Student: What is the target, and where is the binder meant to sit?

Tutor: It is a YtkA-like domain-containing protein from Thalassotalea, possibly just one domain of it. The site is a surface of strands and loops.

Student: Here is the target: MLVNCTDHKPEKTINPICIDGQSACVVEVLNNQVDLKFNQQRLVAETPFIMRVDSSNNSEIIKVTGYMEGENMYMGKIPLMFNADKEGYYEAQGFVGSCGNTGMQWRIWITVTNNAEQSETFSITVPSYLR

And the starting design, a 94-residue minibinder: NKKKKKKRKKKQIKILRKLLKLMKEKYMREIKNAKDKERIKAMFKEFMFELDELMEFVEEMEASEEEIKDFKEDLEMFKEEFELITEEAKAKLN

Predicted starting complex, target first:
């Protein structure tokens, strides 16, 4: 059986940063400071990225879920499936589509659940670009 | 109006298929590089959790069963495929 060896390389991994145009870098949720970062300087349509969610007390956070949606006109939702990393922060692979518009704005909805089963939902906005 | 909604759903399903492909490529690569059974178990749990979240997301879409049937079948097929690959990888590490 032949294995498909075609690699889909994401952009080079960089230290996660709060990117230009991101509406908030830190959000207070469930008595935690939650840092929101990306492993790329810009989100480019059709190019996978990783979003990192890092809480001031990651041991108290048991679940992070989220999705992205177009802020102005685009109707589709794009799920962000977070998993805890070995260091305790959460990462999800993300992907945004193109609809022919330059400078799309995306709203990212995040829900955080702690070990007392309390949940809180918040959102930020980020831009994306065409290649 | 009906055409516009169908076009948006079709585009969203295409994006979800791309995400599923990216997920599969990631976990196939990582399981090949796993060095112990505990890491393989962790990756299996992570992948199944992500597939369950994706299925829940798809079930909440405003789409008919007809519109998403093929995607759901592909998702189940990937679950079965990864289960087999996981068992093979664990067997190699005896």

Tutor: All structures and binding changes here are computed predictions, not measurements. The binder's helix 1 lies along target G76 to M81, P48 and F95, while helix 2 meets Y67, K77, P79, M81 and N83.

Student: How should E53F+L54Q rank against the starting design?

Tutor: Far below it, with no reliable predicted binding mode. Both helix 2 residues originally just graze the target around M81. A bulky ring may not fit, or losing leucine may loosen the binder's core; the pair leaves this unresolved.

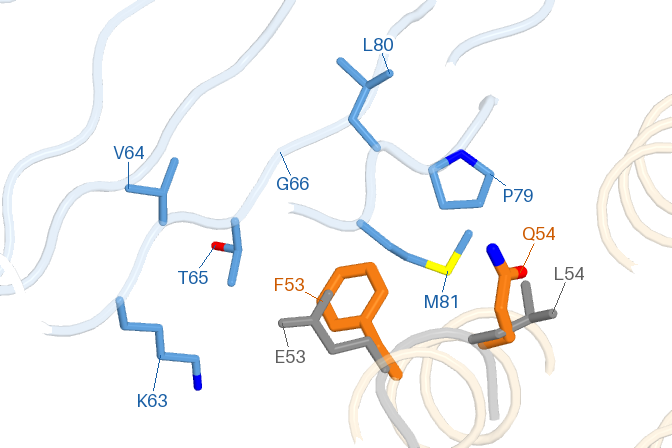
E53F+L54Q laid onto the parent's pose near target T65, P79 and M81, with old side chains gray, new ones orange and target residues blue. Here and below, any dashes link polar atoms that lie close in one sampled model; a bond that most other predictions lack is treated as absent in the text.

Student: Is I15V+E50N a weaker or stronger partner?

Tutor: Stronger, the predictions say, so it becomes the parent. On helix 1, V15 keeps isoleucine's contact with target I78 and adds F95. On helix 2, N50 retains the M81 contact and hydrogen bond to N83, without the charge. Binder R8 also gains a hydrogen bond to target Y74's backbone. Either substitution could be responsible.

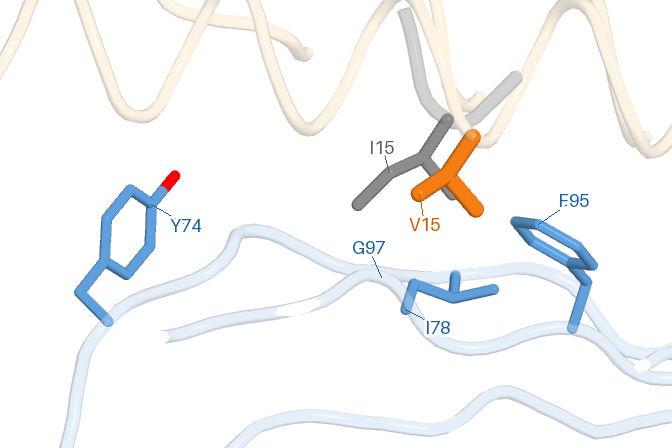
I15V beside target I78 and F95.

Student: Q12T+F57I: good idea or bad for binding?

Tutor: Bad: predicted binding drops sharply, and no dependable pose emerges. In the parent, Q12 on helix 1 touches target G76 and hydrogen-bonds to K77's backbone, while F57 on helix 2 rests against Y67, K77 and P79. The shorter, branched replacements may not reach, though their effects can't be separated.

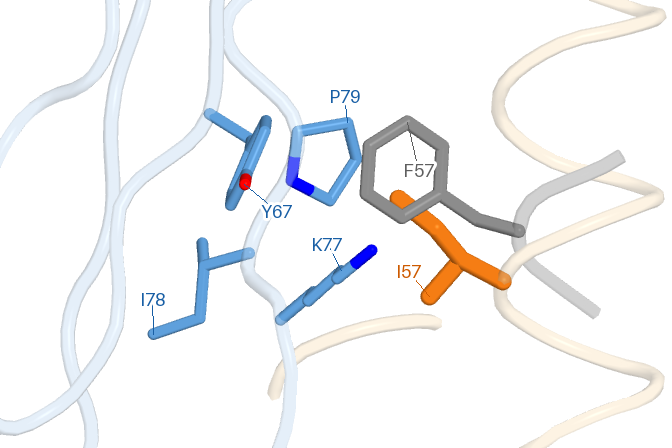
F57I with target Y67, K77, I78 and P79.

Student: Does R8M+E46D leave binding intact?

Tutor: Yes, essentially untouched in the model, and the parent stays. M8 on helix 1 trades the backbone hydrogen bond for packing against target Y74. On helix 2, the shorter D46 only brushes N83, which E46 contacts firmly. Neither original interaction looks essential.

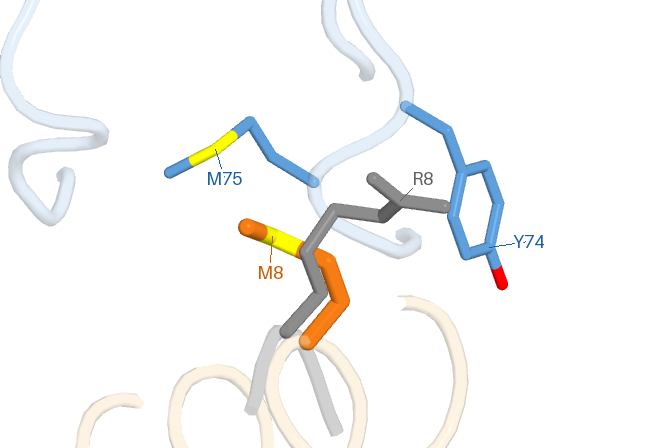
R8M near target Y74 and M75.

Student: Would swapping in K11I be an upgrade?

Tutor: Yes, a predicted upgrade, and it is carried forward. The lysine on helix 1 only skims target S98 and C99, whereas isoleucine nestles against M75, G97 and C99. That largely nonpolar loop surface probably suits a compact hydrophobic group better than a charged, flexible one.

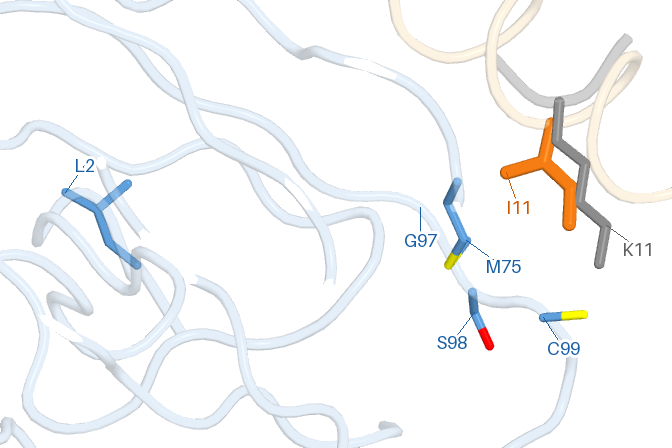
K11I among target M75, G97, S98 and C99.

Student: What happens when the binder carries K35E?

Tutor: Predicted binding deteriorates, so we keep the lysine. This loop residue has no lasting target contact, and glutamate gains a salt bridge to target K86. However, binder F49 loses contact with target K63. The contacts don't clearly explain the decline, but an added salt bridge guarantees nothing.

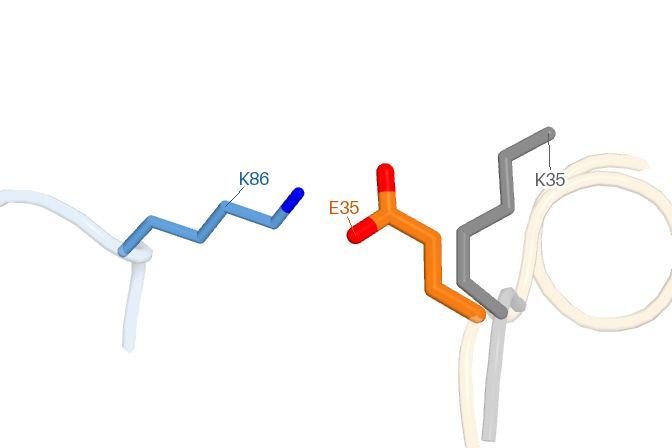
K35E and target K86, with the old binder laid onto the new pose.

Student: Where does E53I+E62D rank against the parent?

Tutor: Above it in predicted binding, making it the new parent. Position 53 touches target M81 before and after, but isoleucine plausibly suits that greasy side chain better than glutamate. In the loop, D62 loses a faint contact with target Y74. Binder N50 gains a hydrogen bond to F82's backbone, and F57 reaches I78. Neither substitution is tested alone, so the credit stays with the pair.

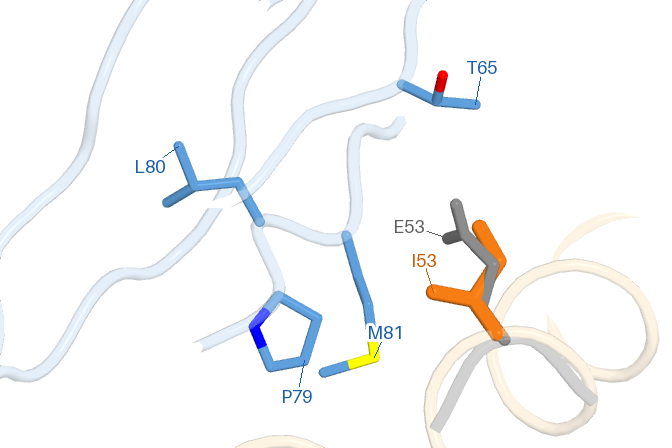
E53I near target T65, P79 and M81.

Student: Does K14R make a stronger or weaker partner?

Tutor: Neither, by prediction, and it isn't kept. Lysine here on helix 1 makes no persistent contact, while arginine forms a salt bridge with the target's E46. Binder R8 loses its bond to target Y74, which may offset any gain.

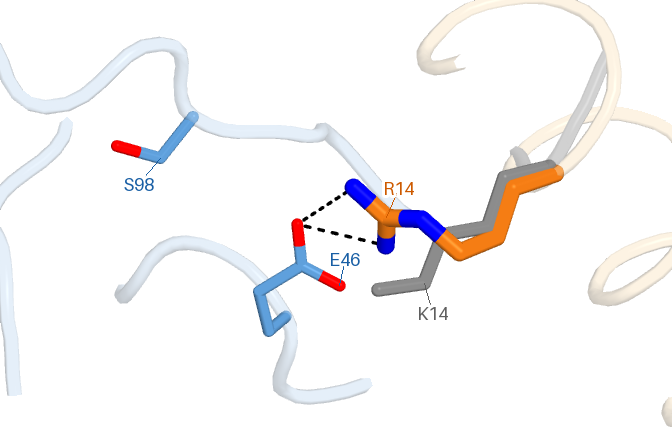
K14R with target E46 and S98.

Student: Is K14R+M28K a good idea?

Tutor: Neither good nor bad: modelled binding holds steady, as does the parent. The same salt bridge forms, and position 28 on helix 1 stays clear of the target with either residue. Binder L19 and M23 gain contact with target M81, while Y27 and N50 lose hydrogen bonds to N83.

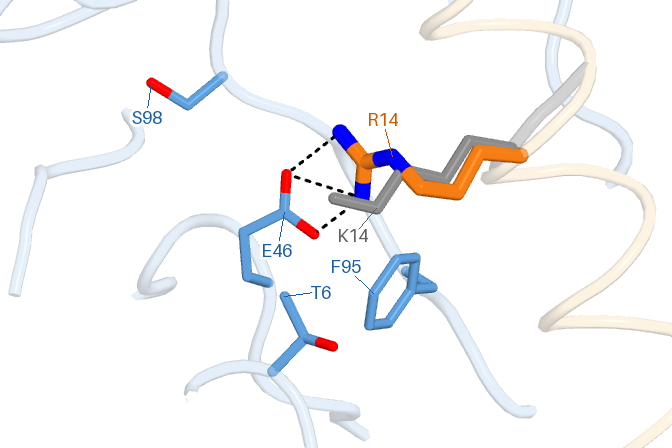
K14R near target E46, F95 and S98.

Student: Does binding survive K7I+Q12L?

Tutor: It is predicted to suffer badly, and the pose shifts, so the pair is dropped. On helix 1, I7 loses lysine's glancing contact with target C99. L12 touches M75, but its side chain cannot replace glutamine's hydrogen bond to K77's backbone. Binder I11 leaves M75, and L16 leaves P79. Both designs replacing Q12 fare very poorly, suggesting it positions the helix, though each has a second substitution.

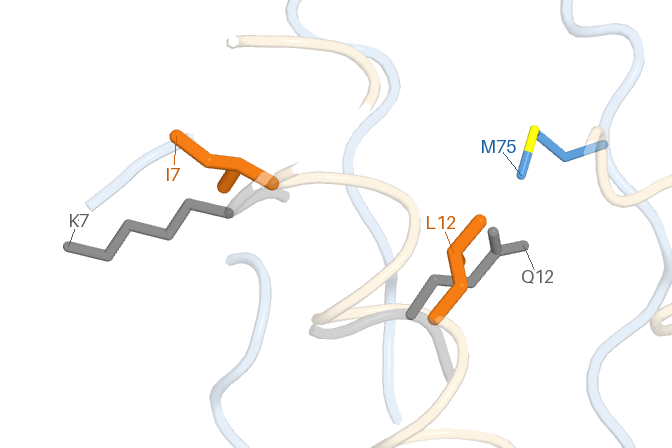
K7I+Q12L near target M75, with the old binder laid onto the new pose.

Student: Suppose someone swaps in K14L. An upgrade?

Tutor: More of a wash in the predictions, and it isn't adopted. Like lysine, leucine finds no stable partner on the target. A hydrophobic side chain presumably needs a surface within reach to help.

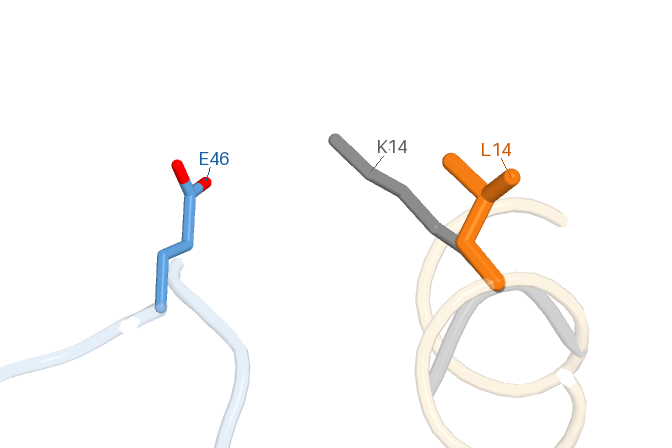
K14L with target E46.

Student: What does M23S do to binding?

Tutor: Predicted binding stays level, leaving the parent unchanged. Methionine and serine on helix 1 both only brush target M81 and Q93, so shrinking this side chain apparently costs little. Hydrogen bonding to target N83 passes from binder Y27 and N50 to binder E46.

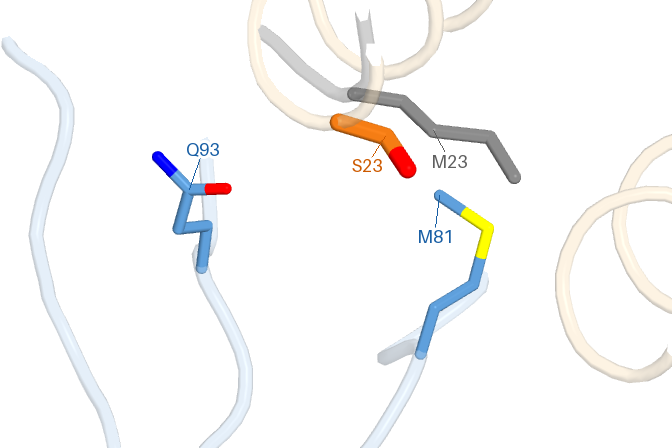
M23S beside target M81 and Q93.

Student: How does the binder's E46Q compare with the parent?

Tutor: Level with it in the model, so glutamate stays. Glutamine keeps the contact with target N83 and adds a hydrogen bond to A84's backbone, while binder Y27 loses its bond to N83. The negative charge seems dispensable.

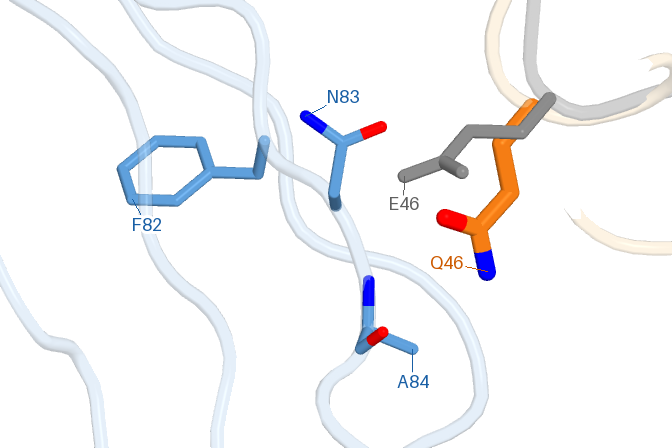
E46Q near target F82, N83 and A84.

Student: Is E46Q+F57Q stronger or weaker?

Tutor: Much weaker by prediction, with a shifted pose, and it is set aside. F57 spans target Y67, K77, I78 and P79, whereas Q57 just grazes K77. Q46 loosens from N83, and binder Q12 loses its hold on G76 and K77. Since E46Q alone is neutral, F57Q is the likely cause: a polar amide probably cannot replace the ring's broad nonpolar face.

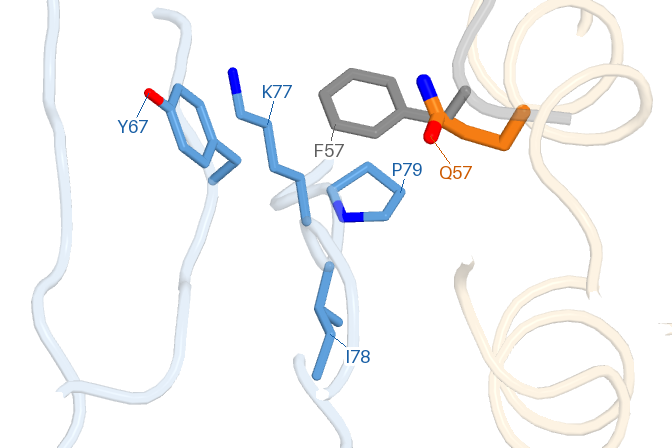
F57Q with target Y67, K77, I78 and P79.

Student: R8A: good or bad?

Tutor: Neither; computed binding holds steady, and we stay with the parent. Alanine gives up the hydrogen bond to target Y74's backbone but still touches that residue. As with methionine here, arginine's bond appears optional.

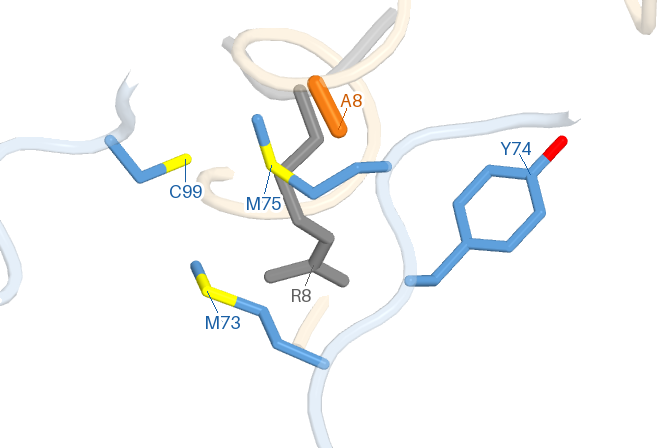
R8A near target M73, Y74 and M75.

Student: Does K41D+F57Q leave binding intact?

Tutor: No, it is predicted to impair binding severely, and it isn't kept. Position 41 on helix 2 has no regular target contact either way. Q57 touches target G76 and bonds to K77's backbone, but loses Y67, I78 and P79. The pose moves, with binder K7 and K9 making backbone hydrogen bonds to target Y74 and Q12 losing its own to K77. Again, losing the ring is the likelier cause.

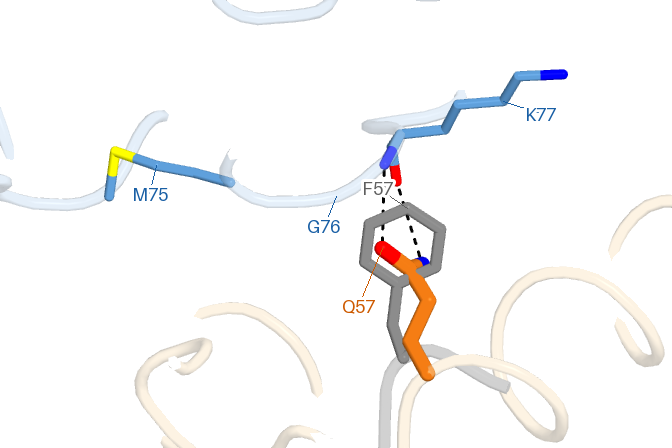
F57Q near target M75, G76 and K77, with the old binder laid onto the new pose.

Student: Which design is best overall?

Tutor: The one carrying K11I+I15V+E50N+E53I+E62D. It is predicted to bind far better than the start, with a confidently modelled interface.

Its sequence is: NKKKKKKRKKIQIKVLRKLLKLMKEKYMREIKNAKDKERIKAMFKEFMFNLDILMEFVEEMDASEEEIKDFKEDLEMFKEEFELITEEAKAKLN

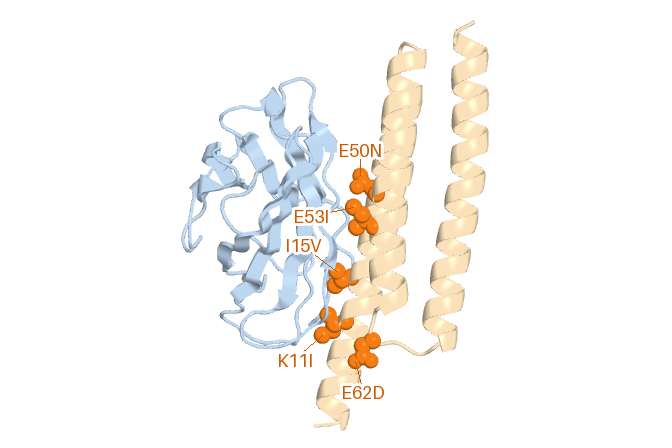
The final complex, with the target pale blue, the binder pale orange and side chains differing from the start as orange spheres.

Student: So what does this target want from a binder?

Tutor: The predictions favor nonpolar coverage supported by well-placed amides. On helix 1, that means isoleucine at 11 against target M75, G97 and C99, V15 against I78 and F95, and L16 and L19 against P79, with Q12 bonding to K77's backbone. On helix 2, they favor aromatic F57 across target Y67, K77, I78 and P79, with I53 against M81 and N50 bonding to F82 and N83. Support for V15, N50 and I53 comes only from paired substitutions.

Binder positions 8, 14, 23, 28 and 46 tolerate the changes tried, and added salt bridges at the edges bring no predicted gain. The predictions argue against replacing F57 or Q12, combining E53F with L54Q, and reversing the charge at K35.